The target was a cupin domain-containing protein from Alphaproteobacteria, possibly a single domain of it. Its binding site combined strands and loops with a helical stretch rich in arginine.

Target sequence: MSVRPRPPFIAHYSDLLKPYEREPVGMQGAGARFGQHFGLSRIGINLEVLPPGNRSSHPHAESREEEFVYILQGTPDVWVDGELYPLEPGDGVGFPAGTGIAHSFLNNSDADVHLLIVGEHQVEGNQLYYPLNPERMDLFRRRGRAWDDGPRNELGPHDGNARAGTRK

Starting minibinder, 69 residues: MSSFEDELEKIAEELREEVNSELGDEILEAIENGEVNAEEIFKLIDEYGFEEETDEYADKFFDVLFSVV

A model of the two together, with the target as the first chain:
């Protein structure tokens, strides 16, 4: 039995979803990279699935790229400058460029989380700040991509790691 | 294999063929093992030393590894 191919400007996330392991612990999941699939040069759009105990990224802030994240499913927390803020489906979280607000999304729950992550794609001159990762900052400095002269916000006590089953 | 890993592999194969076969092989092995950690890839690049051609490929890896969206 055959299925008629869809036109190239339509794709279901499940046909694009691929597993990834960016680190052995705490940064595993799956992603559907719509922006790459459709050849979008200015808009990045990914659907990401975060299993319990995983985070979307090292906590970071960007000098020139804006980011917006919409919660499609599950109850993640957003880590913002060392504090956790609980989220639910239907929440949107926005990060203007240049603010120095460091962020990451953590799945501290017991169920998968689905995020729609939207951002500017590869803006020229974008630099990154990693408040909790000095080795990555050194790497970014060597490549001229470290944001060393941006705003610095006070950091709360949370270490930026996701821990399944700890959602309050 | 993700298209992300396909892009890294393509860059590493070109590096192997054009500049440094040992470095290219090390990076390809890391990709095959699922070790697409940026810090490890750049550690390998640093260990094999700096040449202008190697530095150009380092920028290609950087763009793929840190282009999240």
């Amino acid at each position: 039995m055959s299925v008629r191919p869809r036109p190239p400007f339509i794709a279901h996330y499940s046909d694009l979803l691929k597993p990834y392991e960016r680190e052995p612990v705490g940064m595993q999941g799956a992603g559907a990279r719509f922006g790459q699939h459709f050849g979008l040069s200015r808009i990045g759009i990914n659907l990401e699935v975060l299993p319990p105990g995983n985070r979307s990224s090292h906590p970071h802030a960007e000098s020139r790229e804006e980011e917006f994240v919409y919660i499609l499913q599950g109850t993640p927390d957003v880590w913002v400058d060392g504090e956790l803020y609980p989220l639910e489906p239907g929440d949107g979280v926005g990060f203007p460029a240049g603010t120095g607000i460091a962020h990451s999304f953590l799945n501290n729950s017991d169920a998968d989380v689905h995020l729609l992550i939207v951002g500017e794609h590869q803006v020229e001159g974008n630099q990154l700040y990693y408040p909790l990762n000095p080795e990555r900052m050194d790497l970014f400095r060597r490549r001229g991509r470290a944001w060393d002269d941006g705003p610095r916000n006070e950091l709360g006590p949370h270490d930026g790691n996701a821990r399944a089953g700890t959602r309050k | 294999m993700s298209s992300f890993e396909d892009e890294l592999e393509k860059i590493a194969e070109e590096l192997r063929e054009e500049v440094n076969s040992e470095l290219g092989d090390e990076i390809l092995e890391a990709i095959e093992n699922g070790e697409v950690n940026a810090e490890e890839i750049f550690k390998l690049i640093d260990e094999y030393g700096f040449e202008e051609e190697t530095d150009e490929y380092a920028d290609k890896f950087f763009d793929v590894l840190f282009s999240v969206v």

All structures and outcomes here were computed, and none was measured. Each round modified the working design, the best one up to that point.

## Round 1

The substitutions were glutamate 7 to aspartate and alanine 58 to threonine. Glu7 had hydrogen-bonded to target Gln36, while Ala58 had grazed target Arg143.

One would expect this variant to bind more weakly than the working design, and it was set aside. No reliable pose emerged. The shorter aspartate may have fallen short of its partner, or the branched threonine may have strained its helix.

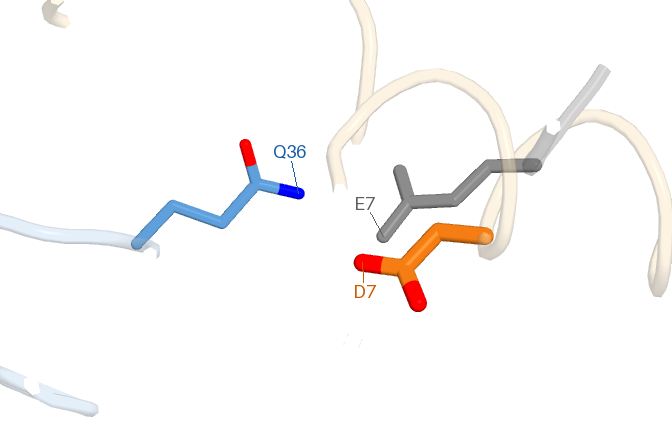
Glutamate 7 to aspartate near target Gln36, with the old side chain gray, the new one orange and the target blue. Throughout, dashed lines are the polar contacts of just the one model drawn; the text follows the consensus of the predictions, so the two can differ.

## Round 2

Phenylalanine 42 to leucine came with phenylalanine 62 to methionine. Phe42 had rested against target Leu139, and Phe62 against target Phe140, Arg143 and Arg145.

With these substitutions, predicted affinity fell, and neither was kept. The binder could not be placed with confidence. Losing both rings perhaps left too little surface against the target's helix.

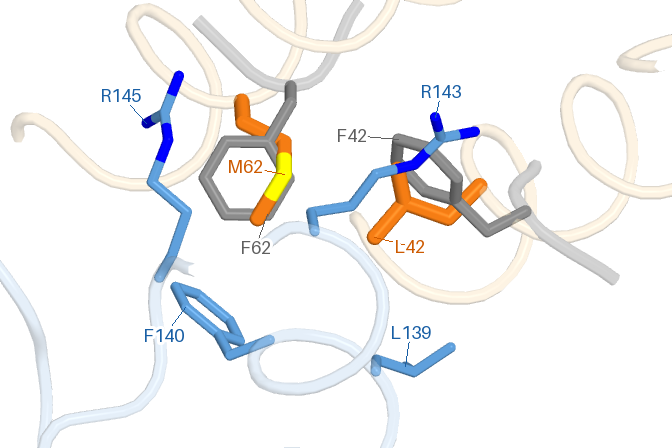
Phenylalanine 42 to leucine and phenylalanine 62 to methionine, with target Leu139, Phe140, Arg143 and Arg145.

## Round 3

Alanine 38 to proline was paired with valine 68 to glutamate. Ala38 had brushed target Arg136 and Leu139, and the backbone of Val68 had hydrogen-bonded to target Asn46.

By the model's reckoning, this was a stronger binder, and it became the working design. Glu68 lay against target His60 and Leu128 and hydrogen-bonded to target Tyr130, while Pro38 only skimmed target Arg22 and Arg136. A long side chain with a polar tip plausibly suited this site, though proline may also have helped.

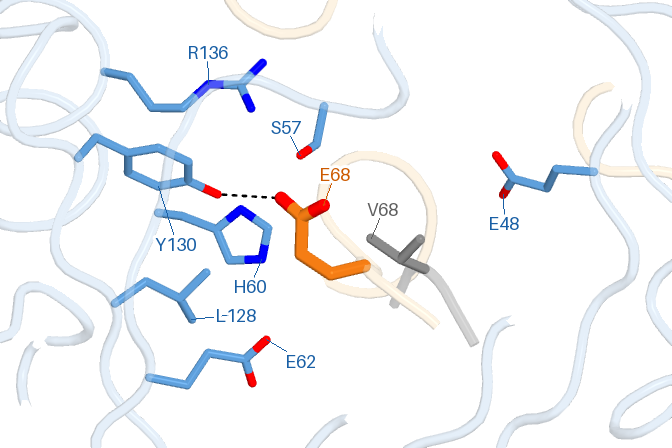
Valine 68 to glutamate, with target His60, Leu128 and Tyr130.

## Round 4

The substitutions were serine 3 to phenylalanine and phenylalanine 42 to methionine. Ser3 had touched target Lys18, and Phe42 had leaned on target Leu139 and Arg143.

Against this target, the variant was predicted to be a better binder, and both changes were carried forward. Phe3 settled against target Tyr20, Gly31 and Arg33, whereas Met42 kept only light contact with the old partners. The new ring may have buried more surface than the old one gave up.

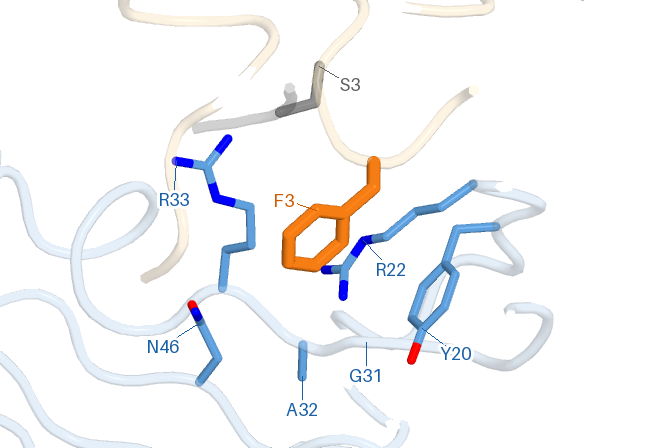
Serine 3 to phenylalanine near target Tyr20, Gly31 and Arg33, with the old binder overlaid on the new pose.

## Round 5

Aspartate 46 to leucine accompanied phenylalanine 66 to leucine. Asp46 had formed a salt bridge with target Arg143, and Phe66 had nestled against target Arg136, Leu139 and Phe140.

In this variant, the modelled association was far weaker, so the working design stood. No dependable pose was found. Removing a charge pair and shrinking a hydrophobic contact could each have contributed.

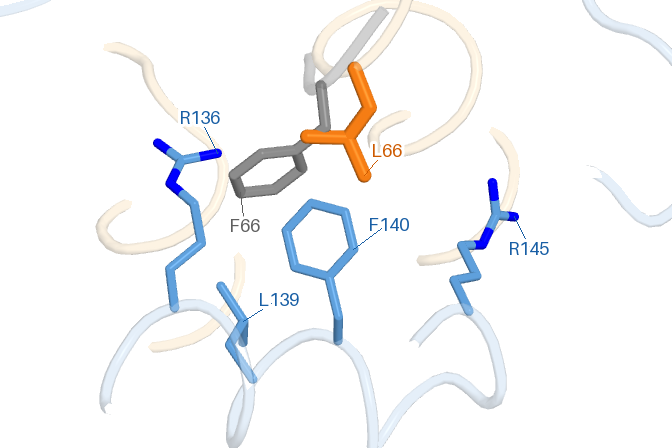
Phenylalanine 66 to leucine, with target Arg136, Leu139 and Phe140.

## Round 6

The only substitution was glutamate 39 to methionine. Glu39 had made a salt bridge with target Arg136.

One would expect this variant to bind about as tightly as the working design, which stayed unchanged. Met39 lay along target Glu135 and Leu139, so nonpolar contact apparently made up for the lost charge pair.

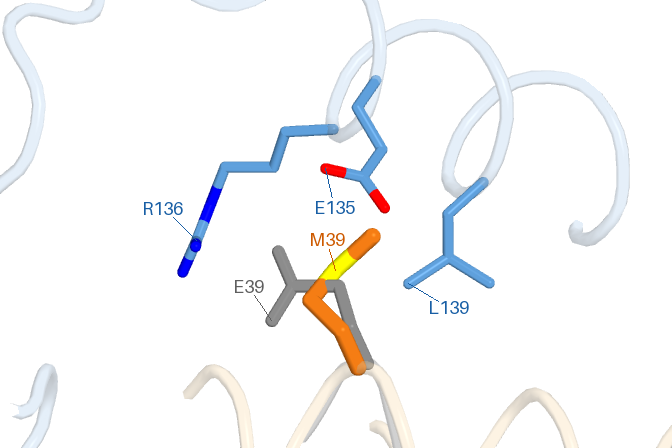
Glutamate 39 to methionine, with target Glu135, Arg136 and Leu139.

## Round 7

Glutamate 39 to methionine returned alongside phenylalanine 4 to asparagine. Glu39 still paired with target Arg136, and Phe4 had only grazed target Arg22 and Arg33.

Through these substitutions, predicted affinity rose, and both entered the working design. Asn4 hydrogen-bonded to target Gln36, and Met39 contacted target Glu135, Arg136 and Leu139. The binder's N-terminus rearranged: Phe3 left its earlier partners, while Met1 gained backbone hydrogen bonds to target Tyr20 and Arg22 and contact with target Glu48. Since Met39 alone had been neutral, Asn4 probably made the difference, by itself or in combination.

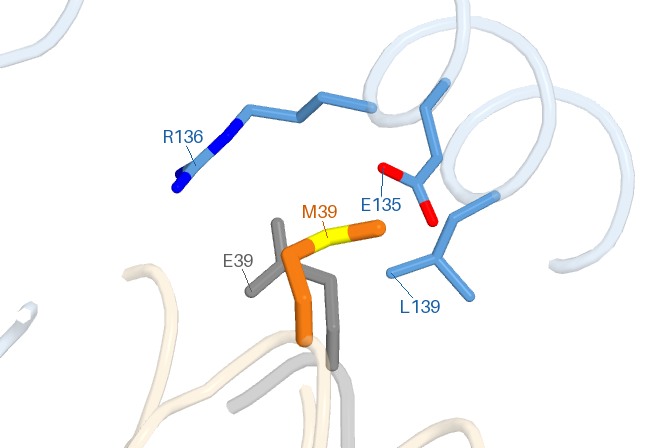
Glutamate 39 to methionine beside target Glu135, Arg136 and Leu139.

## Round 8

Phenylalanine 66 to glutamate was tried alone. The ring had sat against target Arg136, Leu139 and Phe140.

By the model's reckoning, this was a far weaker binder, and it was dropped. It had no trustworthy pose. Despite the nearby arginine, a carboxylate presumably could not replace a large nonpolar ring on this patch, a reading consistent with the leucine variant of round 5.

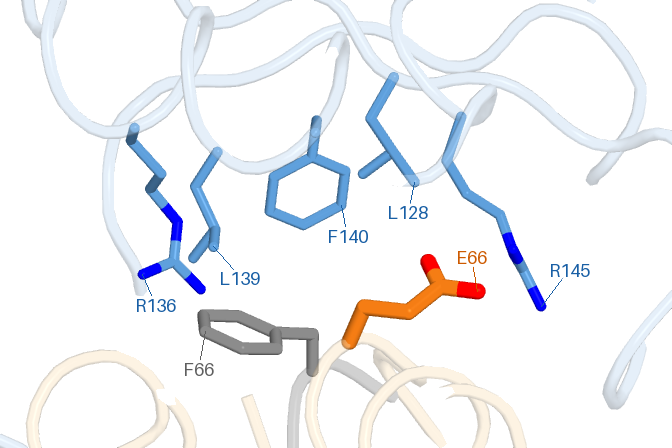
Phenylalanine 66 to glutamate, with target Arg136, Leu139 and Phe140.

## Round 9

The single substitution was valine 69 to lysine, at the binder's C-terminus. Val69 had contacted target Gly44, Val118 and Gly119.

The variant was computed to be a better binder of the target and became the working design. Lys69 formed salt bridges with target Glu62 and Glu65, lay against target Glu67 and Gly119, and hydrogen-bonded through its backbone to target Arg33. Elsewhere, binder Val36 gained a backbone pairing with target Glu21, and binder Asp55 lost a backbone hydrogen bond to target Arg143. Lysine likely reached an acidic cluster that valine could not use.

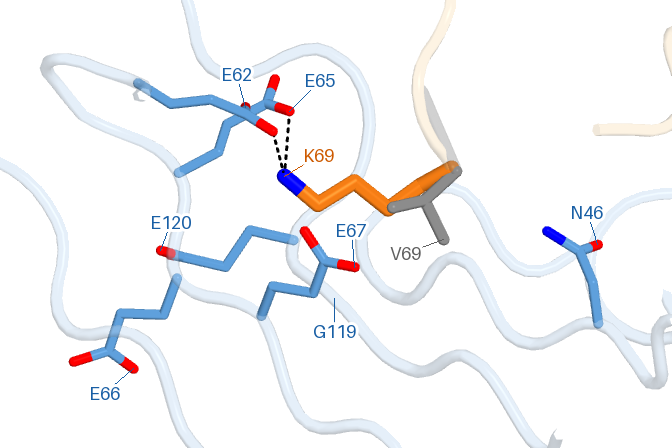
Valine 69 to lysine, with target Glu62, Glu65, Glu67 and Gly119.

## Round 10

Phenylalanine 3 to tyrosine came with proline 38 to alanine. Phe3 now rested on target Tyr20 and Arg22, and Pro38 on that same arginine.

In this variant, predicted binding was far weaker, and it was discarded. Neither new residue held a stable contact, and binder Met1 lost target Tyr20, Glu48 and Ser56. Either change might have unsettled the arrangement around target Arg22.

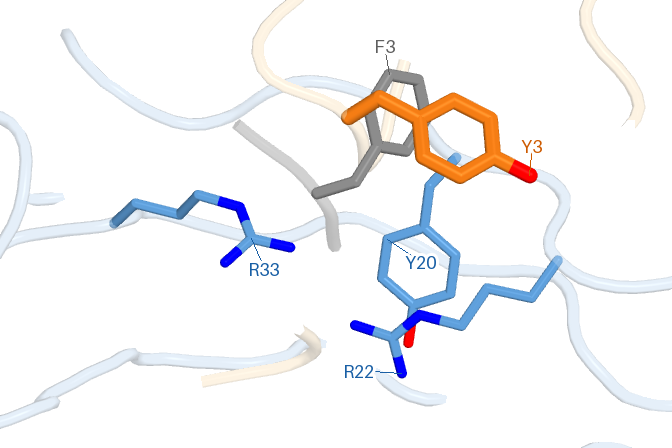
Phenylalanine 3 to tyrosine, with target Tyr20, Arg22 and Arg33.

## Round 11

The substitutions were asparagine 37 to tyrosine and glutamate 68 to aspartate. Asn37 had hydrogen-bonded to the backbone of target Arg22, while Glu68 had engaged target His60 and Tyr130.

One would expect weaker binding from this variant, and it was not adopted. Tyr37 spread along target Glu21 through Pro24, but binder Val36 lost its backbone pairing. Asp68 made only a backbone hydrogen bond to target Asn46, suggesting that it was too short to reach target Tyr130.

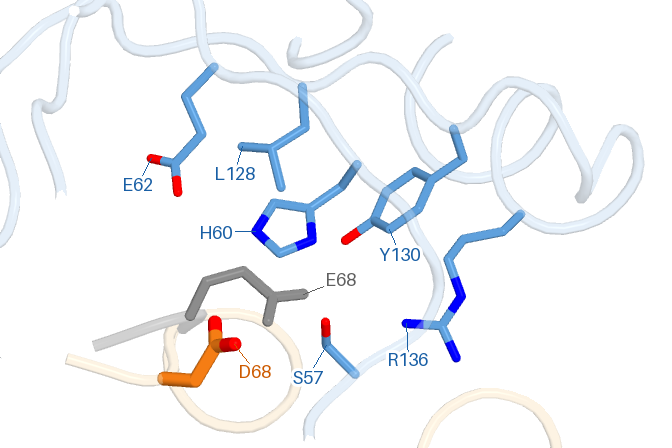
Glutamate 68 to aspartate, with target His60, Leu128 and Tyr130.

## Round 12

Phenylalanine 3 to glutamate was combined with glutamate 68 to methionine. Phe3 had contacted target Tyr20 and Arg22, and Glu68 target His60 and Tyr130.

These substitutions lowered predicted affinity sharply, and neither was kept. Glu3 formed a salt bridge with target Arg22 and Met68 lay against target Arg22 and Arg33, but the pose shifted and binder Met1 lost key contacts. The new charge pair apparently could not offset the disruption.

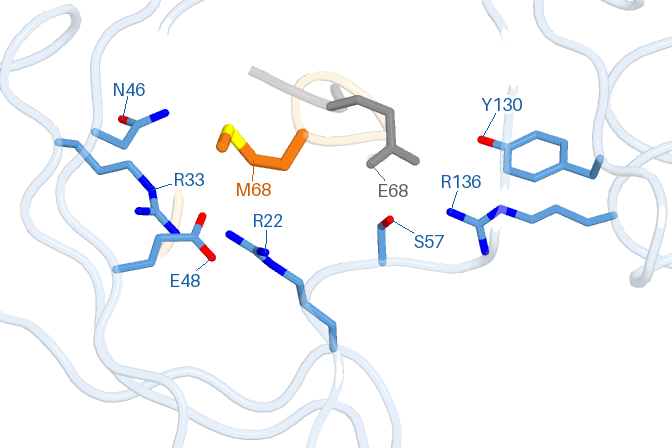
Glutamate 68 to methionine, with target Arg22, Arg33 and Tyr130.

## Round 13

Aspartate 46 to proline accompanied leucine 65 to methionine. Asp46 had bridged target Arg142 and Arg143, and the backbone of Leu65 had hydrogen-bonded to target Arg22.

By the model's reckoning, this was a much weaker binder, so the working design remained. Pro46 merely rested against target Arg142, and Met65 found no lasting partner. Proline removed the charge, as leucine had in round 5, and may also have distorted the binder's third helix.

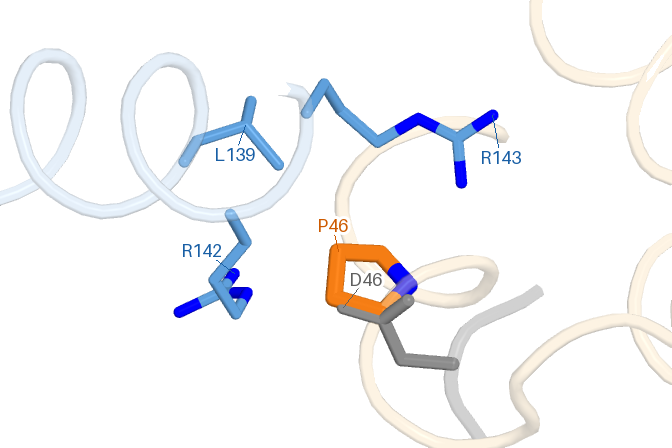
Aspartate 46 to proline, with target Leu139, Arg142 and Arg143.

## Round 14

Phenylalanine 3 to tyrosine reappeared with glutamate 35 to asparagine. Phe3 had leaned on target Tyr20 and Arg22, while Glu35 had sat near the like charge of target Glu21.

Toward the target, this variant was predicted to be a far worse binder, and it was dropped. Asn35 made no persistent contact, Tyr3 kept only target Arg22, and binder Ser2 lost contacts with target Gly31 and Arg33. Together with round 10, this cast suspicion on the added hydroxyl, though tyrosine was never tried alone.

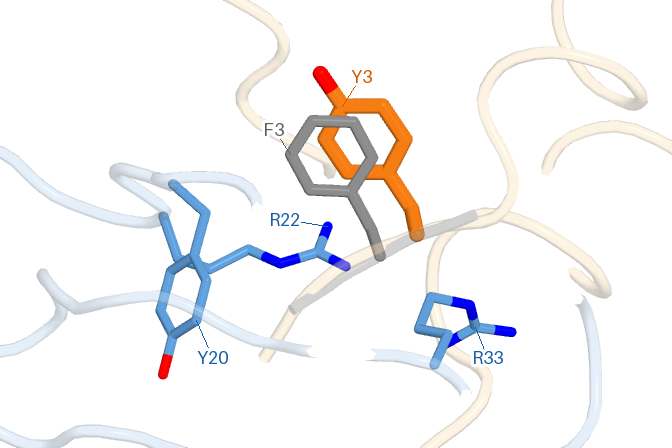
Phenylalanine 3 to tyrosine beside target Tyr20, Arg22 and Arg33.

## Round 15

The substitutions were aspartate 55 to arginine and serine 67 to tryptophan. Asp55 had paired with target Arg143, and Ser67 had brushed target His121.

In this variant, the computed interaction was far weaker, and both changes were discarded. Trp67 contacted target Gln36 and His121, but Arg55 had no stable partner, and the pose moved, bringing binder Glu68 near target Glu48. Charge reversal beside an arginine and the added bulk were both plausible causes.

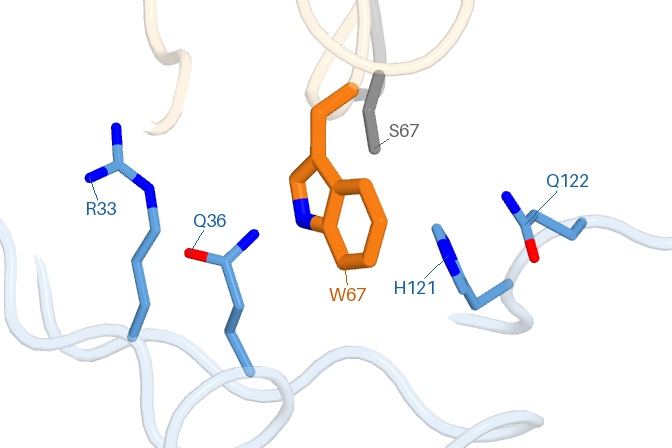
Serine 67 to tryptophan, with target Gln36 and His121.

## Round 16

Serine 2 to glycine came with asparagine 4 to tyrosine. Ser2 had fitted against target Tyr20 and Gly31 and hydrogen-bonded to target Arg33 and Glu48. Asn4 had hydrogen-bonded to target Gln36.

One would expect this variant to bind far more weakly, and it was set aside. Gly2 only skimmed target Lys18 and Pro19, while Tyr4 hydrogen-bonded to target Arg22. The N-terminus seemed to have slipped once its small polar anchors were gone.

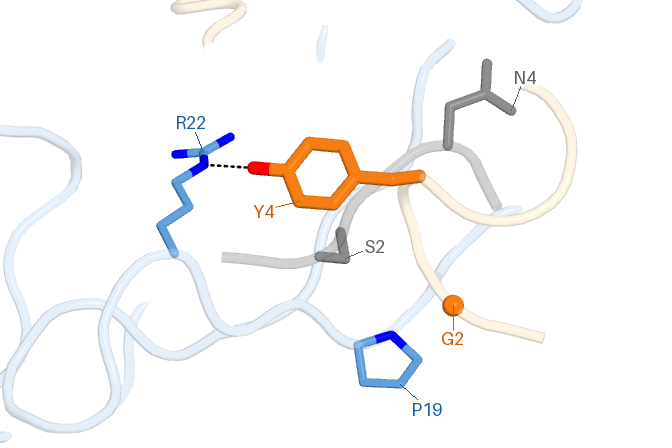
Serine 2 to glycine and asparagine 4 to tyrosine near target Pro19 and Arg22, with the old binder overlaid on the new pose.

## Round 17

Methionine 1 to isoleucine was paired with valine 36 to threonine. Met1 had contacted target Glu48 and Ile117, with backbone hydrogen bonds to target Tyr20 and Ser56. Val36 had paired backbones with target Glu21.

With these substitutions, predicted affinity fell steeply, and neither was retained. Thr36 still hydrogen-bonded to the backbone of target Glu21. Ile1 made contacts that included target Gly31 and Arg33, where binder Ser2 lost its hold. The branched side chain may have displaced its neighbor.

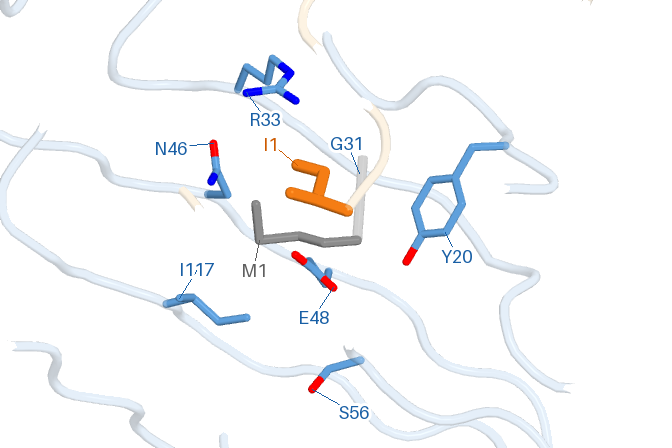
Methionine 1 to isoleucine, with target Gly31, Arg33, Glu48 and Ile117.

## Round 18

The substitutions were serine 2 to glutamine and asparagine 37 to aspartate. Ser2 had hydrogen-bonded to target Arg33 and Glu48, and Asn37 to the backbone of target Arg22.

By the model's reckoning, this was a far weaker binder, and the working design stood. Gln2 bonded instead to target Arg22 and Ser56, binder Met1 lost contacts, and Asp37 only grazed target Arg22. Glutamine was perhaps too long for serine's niche, and aspartate lacked asparagine's side-chain hydrogen-bond donor.

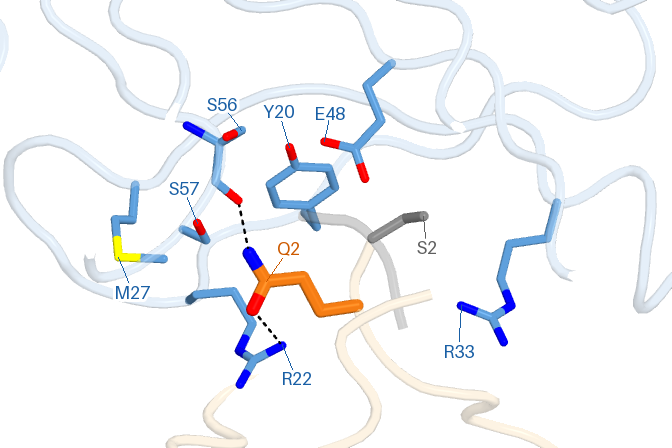
Serine 2 to glutamine, with target Arg22, Arg33, Glu48 and Ser56.

## Round 19

Serine 2 to glutamine was tried with glutamate 68 to lysine. Ser2 had engaged target Tyr20, Gly31, Arg33 and Glu48, and Glu68 target His60 and Tyr130.

For this target, the variant was predicted to be a much worse binder, and it was not kept. The pose shifted, Gln2 made only glancing contacts, and Lys68 had no consistent partner. Disturbing both ends of the binder probably cost it its seating.

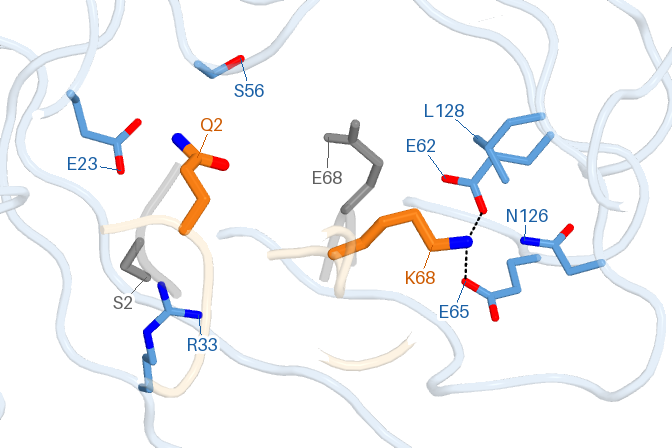
Serine 2 to glutamine and glutamate 68 to lysine, with target Glu23, Arg33, Glu62 and Glu65.

## What the predictions favored

The best design came from round 9 and carried Phe3, Asn4, Pro38, Met39, Met42, Glu68 and Lys69. It was predicted to bind far better than the start, with a confidently modelled interface.

Final sequence: MSFNEDELEKIAEELREEVNSELGDEILEAIENGEVNPMEIMKLIDEYGFEEETDEYADKFFDVLFSEK

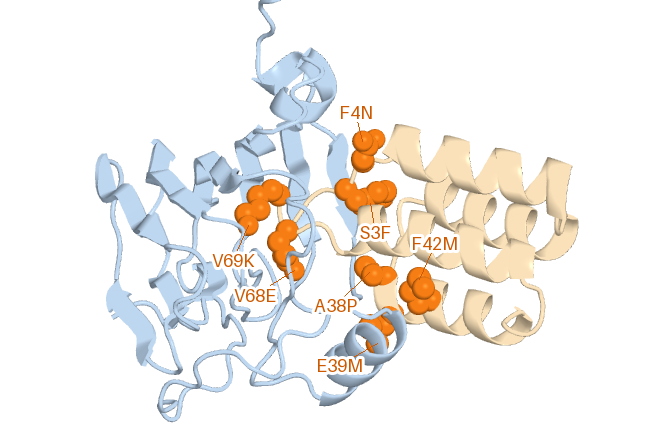
The final complex, with the target pale blue, the binder pale orange and side chains differing from the start as orange spheres.

Along the target's helical stretch, the predictions favored binder Phe62 and Phe66 against target Leu139 and Phe140, with binder Asp46, Asp55, Asp59 and Asp63 meeting target Arg142, Arg143 and Arg145. Binder position 39 accepted glutamate or methionine.

At the binder's N-terminus, they favored unbranched Met1, small polar Ser2, aromatic Phe3 and the amide of Asn4, fitted around target Tyr20, Arg22, Arg33, Gln36 and Glu48. The binder's loop at positions 34 to 37 added hydrogen bonds to the backbone of target Glu21 and Arg22. At the C-terminus, they favored a long acid at 68 for target Tyr130 and lysine at 69 for target Glu62 and Glu65.

The clearest thing to avoid was an acid in place of binder Phe66. With less certainty, because the changes came in pairs, the predictions also disfavored removing the acids facing the target's arginines, resizing binder Ser2, making binder Phe3 more polar, and shortening, neutralizing or reversing the charge of binder Glu68.